Target, a DUF1499 domain-containing protein from Rubritalea: MLSLKLLAVWSHTRYTAHGVVDGKLAPNNLSPNSVCSEGETANIAPLAAEHVDSWENLQDAVESLSGRFILTEVNYLHAVFRTPLLGFEEDFEARYDKEAGCIHLRSASRVGFSDMGSNAKRVESLKRLVE

Starting binder, a nanobody of 125 residues, numbered sequentially rather than by an antibody scheme: QVQLVESGGGVVQTGDSLMLSCTVSGHTVSTVTVGWFRQTPRKQREFVAAIVGFVDITIYGNSVKGRFTVSRDNAKNMVYLRMNSLKPEDTAVYFCAVGLEGGKIRRSPEWYDYWGQGTQVTVSS

Predicted starting complex, target first:
Amino acid sequence: MLSLKLLAVWSHTRYTAHGVVDGKLAPNNLSPNSVCSEGETANIAPLAAEHVDSWENLQDAVESLSGRFILTEVNYLHAVFRTPLLGFEEDFEARYDKEAGCIHLRSASRVGFSDMGSNAKRVESLKRLVE
Amino acid sequence: QVQLVESGGGVVQTGDSLMLSCTVSGHTVSTVTVGWFRQTPRKQREFVAAIVGFVDITIYGNSVKGRFTVSRDNAKNMVYLRMNSLKPEDTAVYFCAVGLEGGKIRRSPEWYDYWGQGTQVTVSS
């Protein structure tokens, strides 16, 4: 417990968000500690965003689930969440594709081999609030 | 089936506080999303705030964030909008509205199924 707590605190000093590269969010991490909706490793569906306020609704959902915004742009955002109990920091990114009517999502842990499903659960909670 | 009655509007001065109430009948307030909107002449209804059903998530329009607070009283089946640091720009008719699809964050008026008749808030400079 104490050593996991220290690893969680150490995660607060790491940085793994990749931004948009070649028009896309980064693929999943090699370890089973991320989910992403685009690229060859995609393992979640993007958020359906057919309504003009979907992007704003996602931002409200992120804030409501205690996400801390690092960067907010017209078609991209990066926020940090902490896992329950131990407080590992995880990077959430979204890329808004207005023309396709969807929002691509990526949620990834900074440290550790497994996220114990936390990234997938976060994405599901956000999608449930917005879709 | 659902009826909404707003109350608490009035004339106040810049910097004052005011609390609006929305009495909901015909549905349990904790299972629906209740939103507050405002409208001035010649403008579309502007989203002000909402409280999401099934959860205690509150959402605010950018122009009121930090000044307004929405809350819900499940026992009385009422929703409140506390408006602090009022400005002349806050002058409008305020409506409460219910979206039957609880559990969702919704800002657009098109997602709300029932509307109150509105209460006037006027902020003097």

The site on the target includes an acid-rich helical stretch from Asp53 to Leu65, the loop residues His51 and Val52, and the chain's end, Arg128 to Glu131. The nanobody meets it mainly through CDR3, with contributions from CDR2 and from framework Lys65, which forms a salt bridge with target Glu63. Every structure and outcome here is a computed prediction, and no binding has been measured. Each variant is built from and compared with the reference, the best design so far.

The first variant combines Ile57→Asn in CDR2 with Ile105→Leu in CDR3. Predicted affinity falls sharply, and no reliable pose emerges. In the reference, binder Ile57 rests on target Ser64 and Leu129. Ile105 packs against target Asn57, Asp60, Ala61 and Leu129, while its backbone hydrogen-bonds to Asn57 and to the backbone of Leu129. Either the new polarity at 57 or the shifted branch at 105 could spoil this fit.

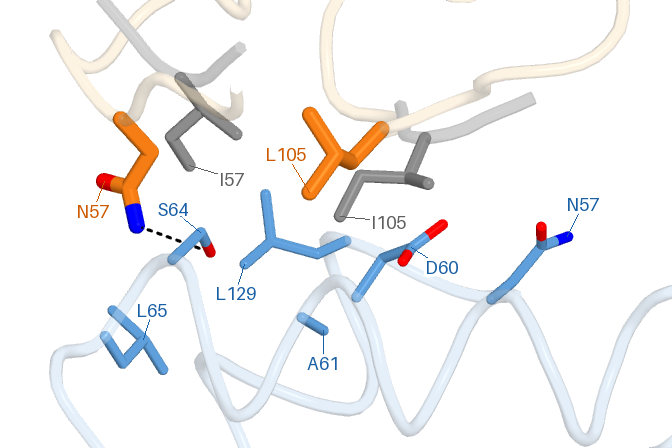
Ile57→Asn and Ile105→Leu near target Asn57, Asp60, Ala61, Ser64 and Leu129, with old side chains gray, new ones orange and target residues blue. Dashes in these pictures mark polar contacts in a single prediction; the text follows the consensus of the predictions, so the two can differ.

With Thr58→Gln in CDR2 and Gly103→Ile in CDR3, modelled binding seems weaker than for the reference. Thr58 only grazes target Ser64, and glutamine finds no lasting partner. Ile103 brushes target Arg128 and Leu129 just as glycine does, so the added bulk gains nothing and may constrain the loop.

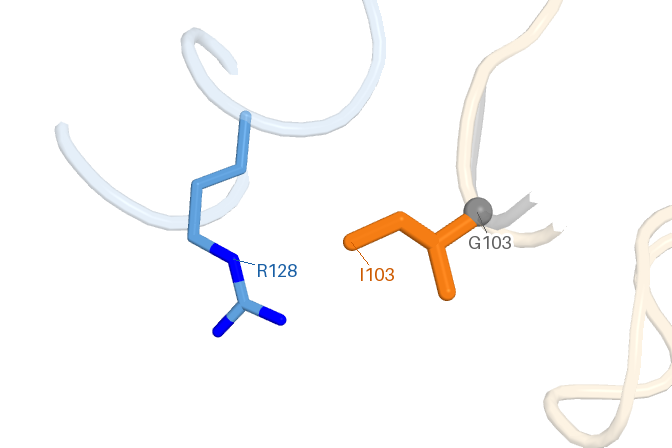
Gly103→Ile beside target Arg128.

Carrying Ser108→Arg in CDR3, the binder is predicted to bind about as before. The backbone hydrogen bond from Ser108 to target Asp53 gives way to packing against target Val52 and Asp53. The new charge forms no salt bridge, and the exchange appears even. The substitution is not kept.

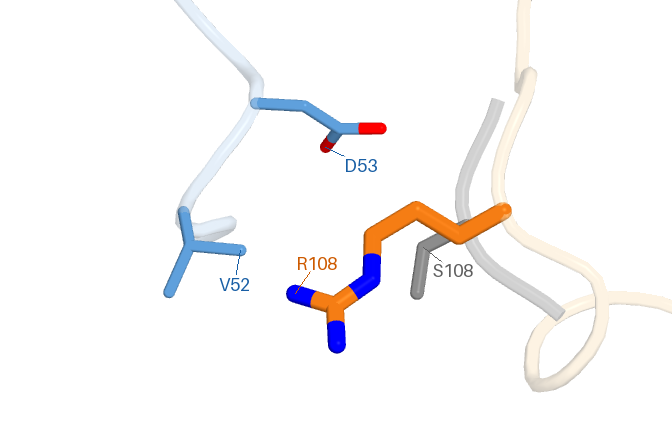
Ser108→Arg beside target Val52 and Asp53.

What Ile57→Tyr and the CDR3 substitution Glu110→Tyr do to predicted binding is weaken it greatly. The model cannot place this variant with confidence. Glu110 has no stable target contact to lose, so suspicion falls on fitting a large ring where Ile57 meets target Ser64 and Leu129, although the two effects are not separated.

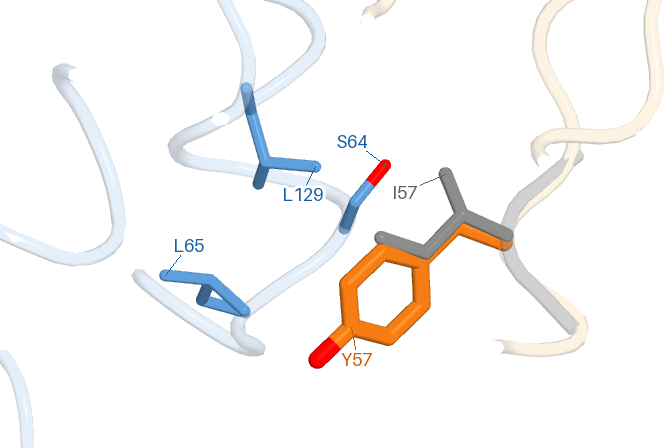
Ile57→Tyr near target Ser64, Leu65 and Leu129.

If Ile59→Leu in CDR2 and Arg106→Gln in CDR3 are introduced, the computed verdict is severe impairment, with no dependable pose. In the reference, Ile59 lies against target Asp60, and Arg106 hydrogen-bonds to the backbone of target Val130 and Glu131. Shorter, neutral glutamine may be unable to hold the chain's end, though the reshaped side chain at 59 could also contribute.

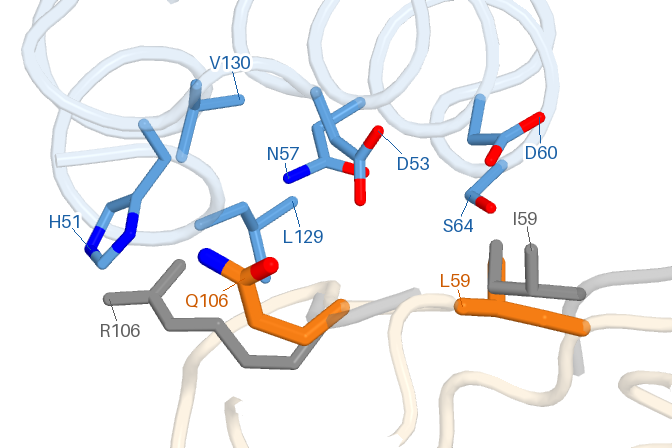
Ile59→Leu and Arg106→Gln with target His51, Asp60, Leu129 and Val130 among the surrounding residues.

For Trp111→Arg in CDR3, predicted affinity goes up. Tryptophan simply packs on target His51. Arginine preserves that packing, adds a hydrogen bond to the histidine and forms a salt bridge with target Asp53, which also gains a hydrogen bond from the backbone of binder Arg107. A long, positive side chain appears well suited to this acidic edge. This variant becomes the reference.

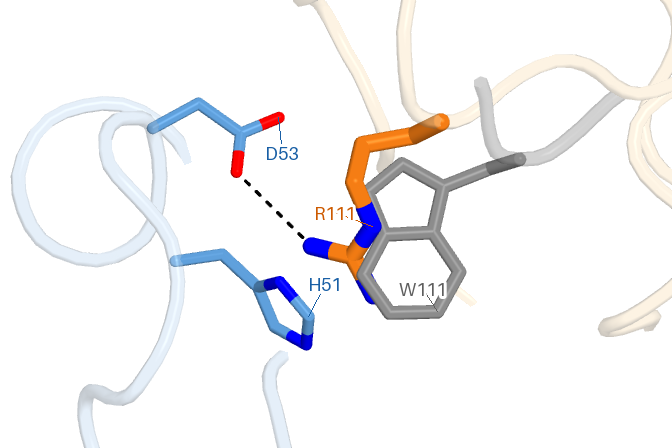
Trp111→Arg beside target His51 and Asp53.

Modelled binding strength for Ile57→Val with Ser108→Val seems level with the reference. Binder Val57 still touches target Ser64 but no longer reaches Leu129. Val108 packs on target Val52 and Asp53, giving up serine's hydrogen bonds to Asp53, and binder Arg106 loses its bonds to the target backbone. The new packing may offset these losses, but the reference stands.

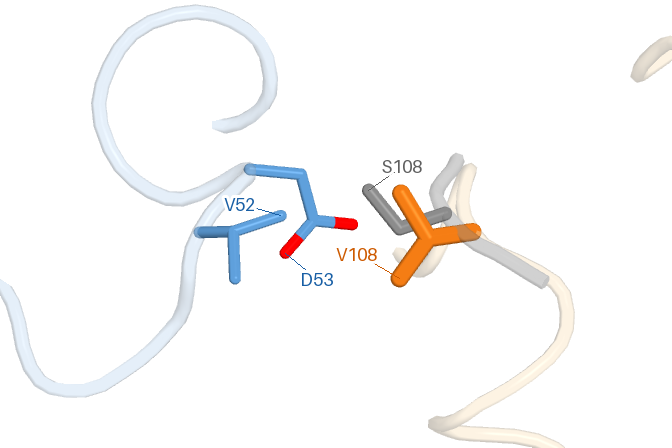
Ser108→Val beside target Val52 and Asp53.

Given Val52→Ile in CDR2 together with Ser108→Arg, the binder is expected to bind more readily. Binder residue 52 makes no persistent target contact in either form. Arg108 trades serine's hydrogen bonds to target Asp53 for a salt bridge with Glu56, while still packing on Asp53. Binder Ile59 loses its packing on target Asp60, Ile105 its packing on target Asn57, and Arg107 its backbone bond to Asp53. The salt bridge is a plausible source of gain, but Ser108→Arg alone was neutral earlier, so Ile52 or Arg111 may be needed too. Both substitutions are carried forward.

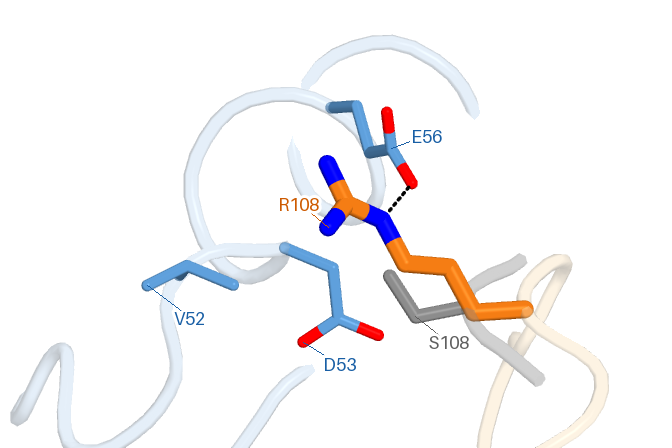
Ser108→Arg near target Val52, Asp53 and Glu56.

The effect of Gly103→Ala is to weaken predicted binding. Alanine loses glycine's glancing contact with target Arg128 and Leu129, and binder Arg106 loses its hydrogen bond to the Val130 backbone, although Ile59 and Ile105 recover their lost packing. Since a single methyl group is enough to cost something, the loop may need glycine's conformational freedom.

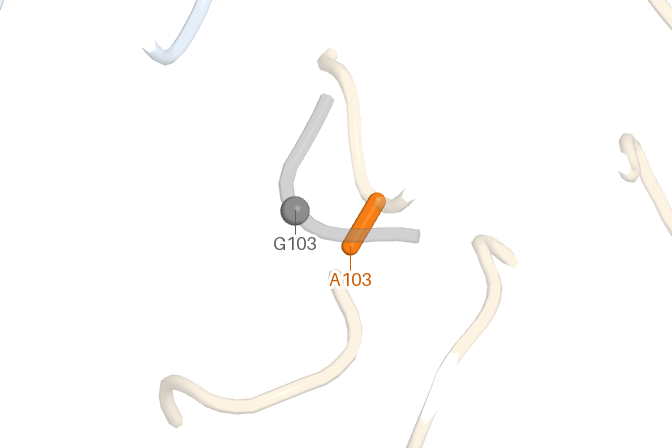
Gly103→Ala, with no target residue close enough to be drawn.

If Arg107→Gln and Arg111→His are introduced in CDR3, the prediction is a large impairment, and the pose becomes uncertain. In the reference, Arg107 packs on and forms a salt bridge with target Asp60, while Arg111 pairs with Asp53. Glutamine is neutral and histidine mostly so, which probably leaves these acids without charged partners.

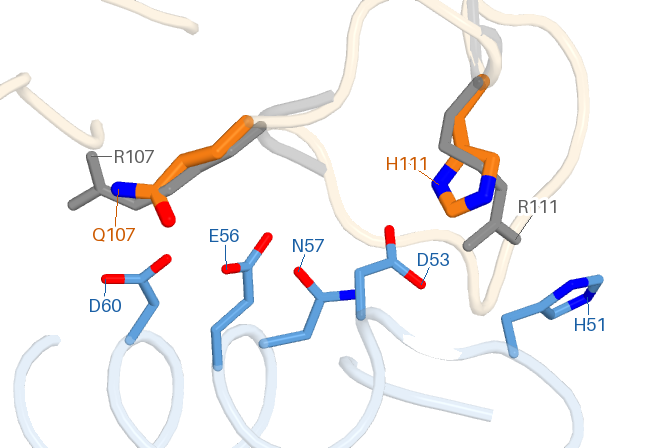
Arg107→Gln and Arg111→His, laid onto the earlier design's pose, near target His51, Asp53, Glu56 and Asp60.

With Arg108→Gly and Arg111→Tyr, computed affinity drops steeply. Gly108 makes a backbone hydrogen bond to target Asp53, and Tyr111 packs on and hydrogen-bonds to target His51, as binder Arg106 now does too. Ile105 also regains its packing on target Asn57. Yet the salt bridges to Glu56 and Asp53 are gone, suggesting that these other contacts cannot replace charge pairing.

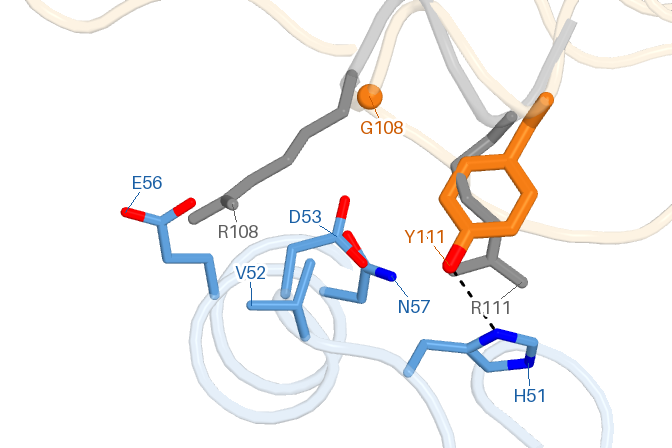
Arg108→Gly and Arg111→Tyr near target His51, Val52, Asp53 and Glu56.

For Val55→Thr in CDR2 with Gly99→Asn in CDR3, predicted binding strength seems higher than for the reference. Neither position holds a lasting target contact before or after, so the contacts do not explain the result. An effect on loop shape is possible. The pair passes into the new reference.

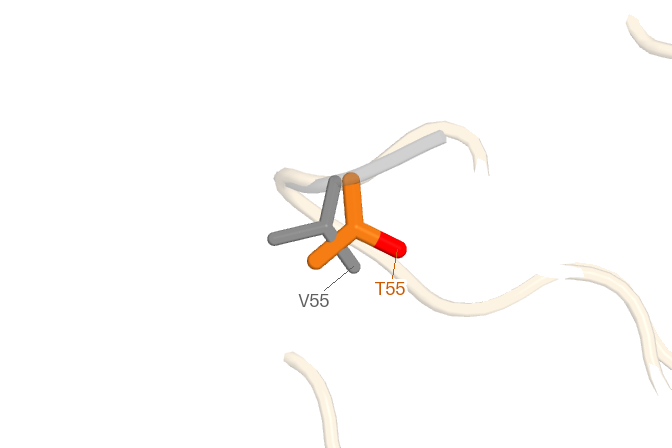
Val55→Thr, with no target residue close enough to be drawn.

Bearing Ile59→Phe and Arg111→Lys, the binder is predicted to bind far less readily, and no trustworthy pose is found. Ile59 only skims target Asp60 in the reference, and a phenyl ring may crowd that spot. Lysine keeps the charge of Arg111 but lacks its reach and flat guanidinium group, which may matter against target His51 and Asp53. Either substitution could be responsible.

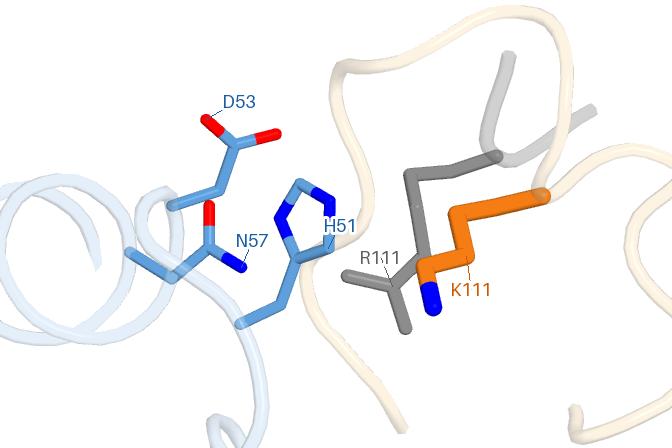
Arg111→Lys near target His51, Asp53 and Asn57.

Together, Gly103→Ala and Arg111→Thr weaken modelled binding greatly. Ala103 stays in light contact with target Arg128 and Leu129, but short Thr111 loses both His51 and the salt bridge with Asp53. Binder Arg106 picks up target His51 and Arg108 packs on target Val52, without rescuing the design. Alanine alone costs less in an earlier reference, so the missing arginine probably adds to the damage.

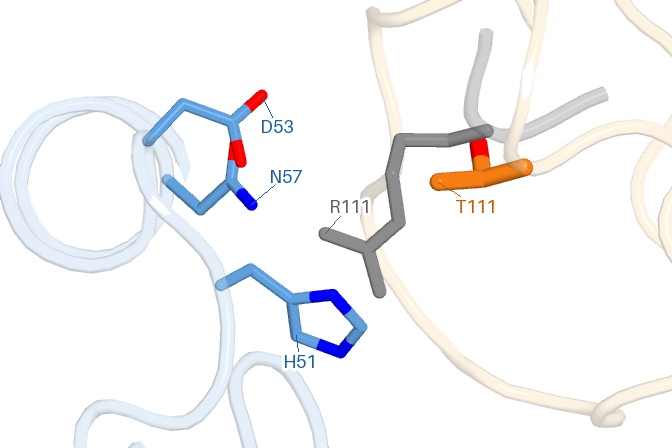
Arg111→Thr near target His51, Asp53 and Asn57.

If Lys104→Tyr is introduced in CDR3, the expected result is a major impairment. Lysine hydrogen-bonds to the backbone of target Arg128 and Glu131, whereas tyrosine only packs against them, and binder Ile57 also loses its packing on target Ser64. Carbonyl groups at a helix end commonly welcome a positive hydrogen-bond donor, and this lone substitution suggests that a ring is a poor replacement.

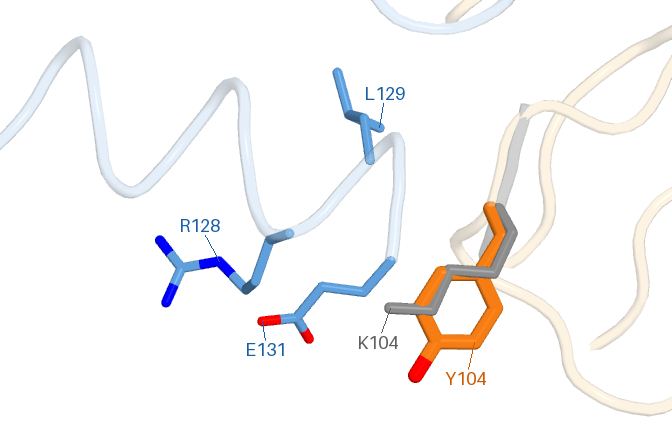
Lys104→Tyr beside target Arg128, Leu129 and Glu131.

For Ile105→Leu with Arg106→Tyr, predicted affinity is far lower, with no convincing pose. In the reference, Ile105 nestles against target Asp60, Ala61 and Leu129, and Arg106 bonds to the Val130 backbone. Both variants containing Leu105 fare badly, hinting that isoleucine's shape matters, but so do both that replace Arg106.

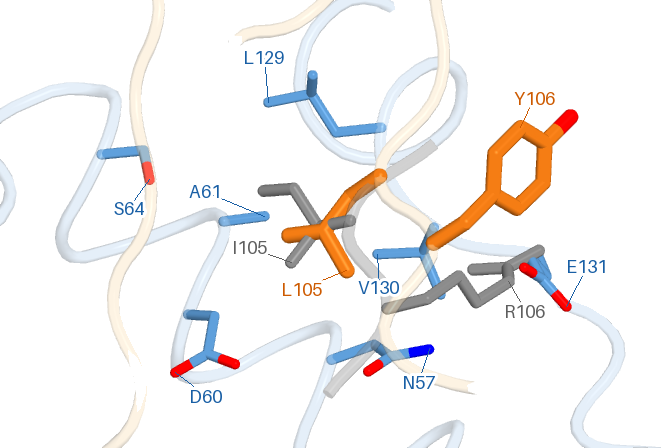
Ile105→Leu and Arg106→Tyr near target Asn57, Asp60, Ala61, Leu129, Val130 and Glu131.

With Gly103→Gln and Ile105→Lys, computed binding seems much weaker than for the reference, and the binder's placement is unresolved. Lysine brings a charge to where isoleucine packs on nonpolar target Ala61 and Leu129, which the nearby Asp60 may not compensate. Glutamine also removes the flexibility of Gly103 beside target Arg128, so both may contribute.

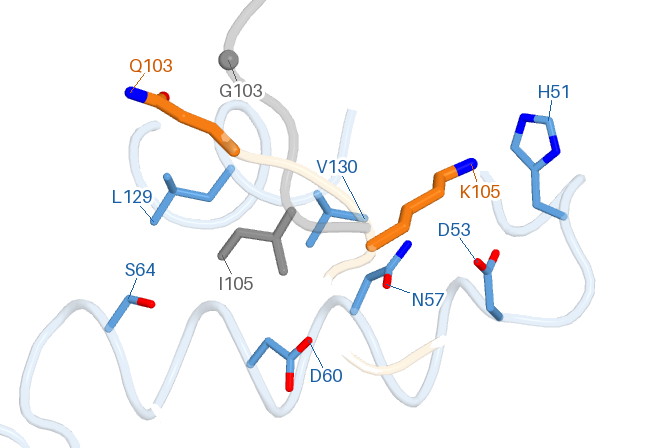
Gly103→Gln and Ile105→Lys near target Asn57, Asp60, Ser64, Leu129 and Val130.

The best design overall carries Val52→Ile, Val55→Thr, Gly99→Asn, Ser108→Arg and Trp111→Arg. It is predicted to bind far better than the starting nanobody, with a confidently modelled interface.

Final binder: QVQLVESGGGVVQTGDSLMLSCTVSGHTVSTVTVGWFRQTPRKQREFVAAIIGFTDITIYGNSVKGRFTVSRDNAKNMVYLRMNSLKPEDTAVYFCAVNLEGGKIRRRPERYDYWGQGTQVTVSS

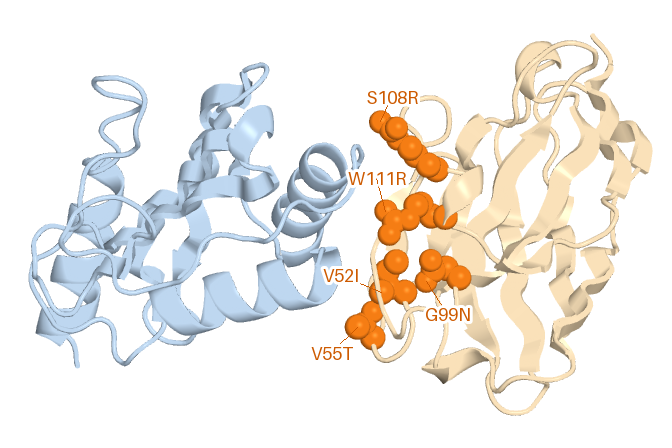
The final complex, with the target pale blue, the binder pale orange and the side chains that differ from the start as orange spheres.

Against this target, the predictions favor positive side chains along the acidic helix and a compact hydrophobic centre. Binder Arg111 pairs with target Asp53 while packing on His51, Arg108 pairs with Glu56, Arg107 with Asp60, and Lys65 with Glu63. The evidence is clearest for Arg111; position 108 is more tolerant, and Lys65 is untested. At the centre, binder Ile105 fits against target Asp60, Ala61 and Leu129, anchored by backbone hydrogen bonds. Binder position 57 suits a branched aliphatic residue, isoleucine or perhaps valine. The end of the target chain calls for long, positive hydrogen-bond donors at binder positions 104 and 106, with glycine preceding them at 103.

The predictions argue most directly against a side chain at binder position 103 and an aromatic ring at 104. With less certainty, because the substitutions come in pairs, they also disfavor replacing Ile59, Ile105, Arg106, Arg107 or Arg111, even with close relatives, and placing a polar or bulky residue at binder position 57.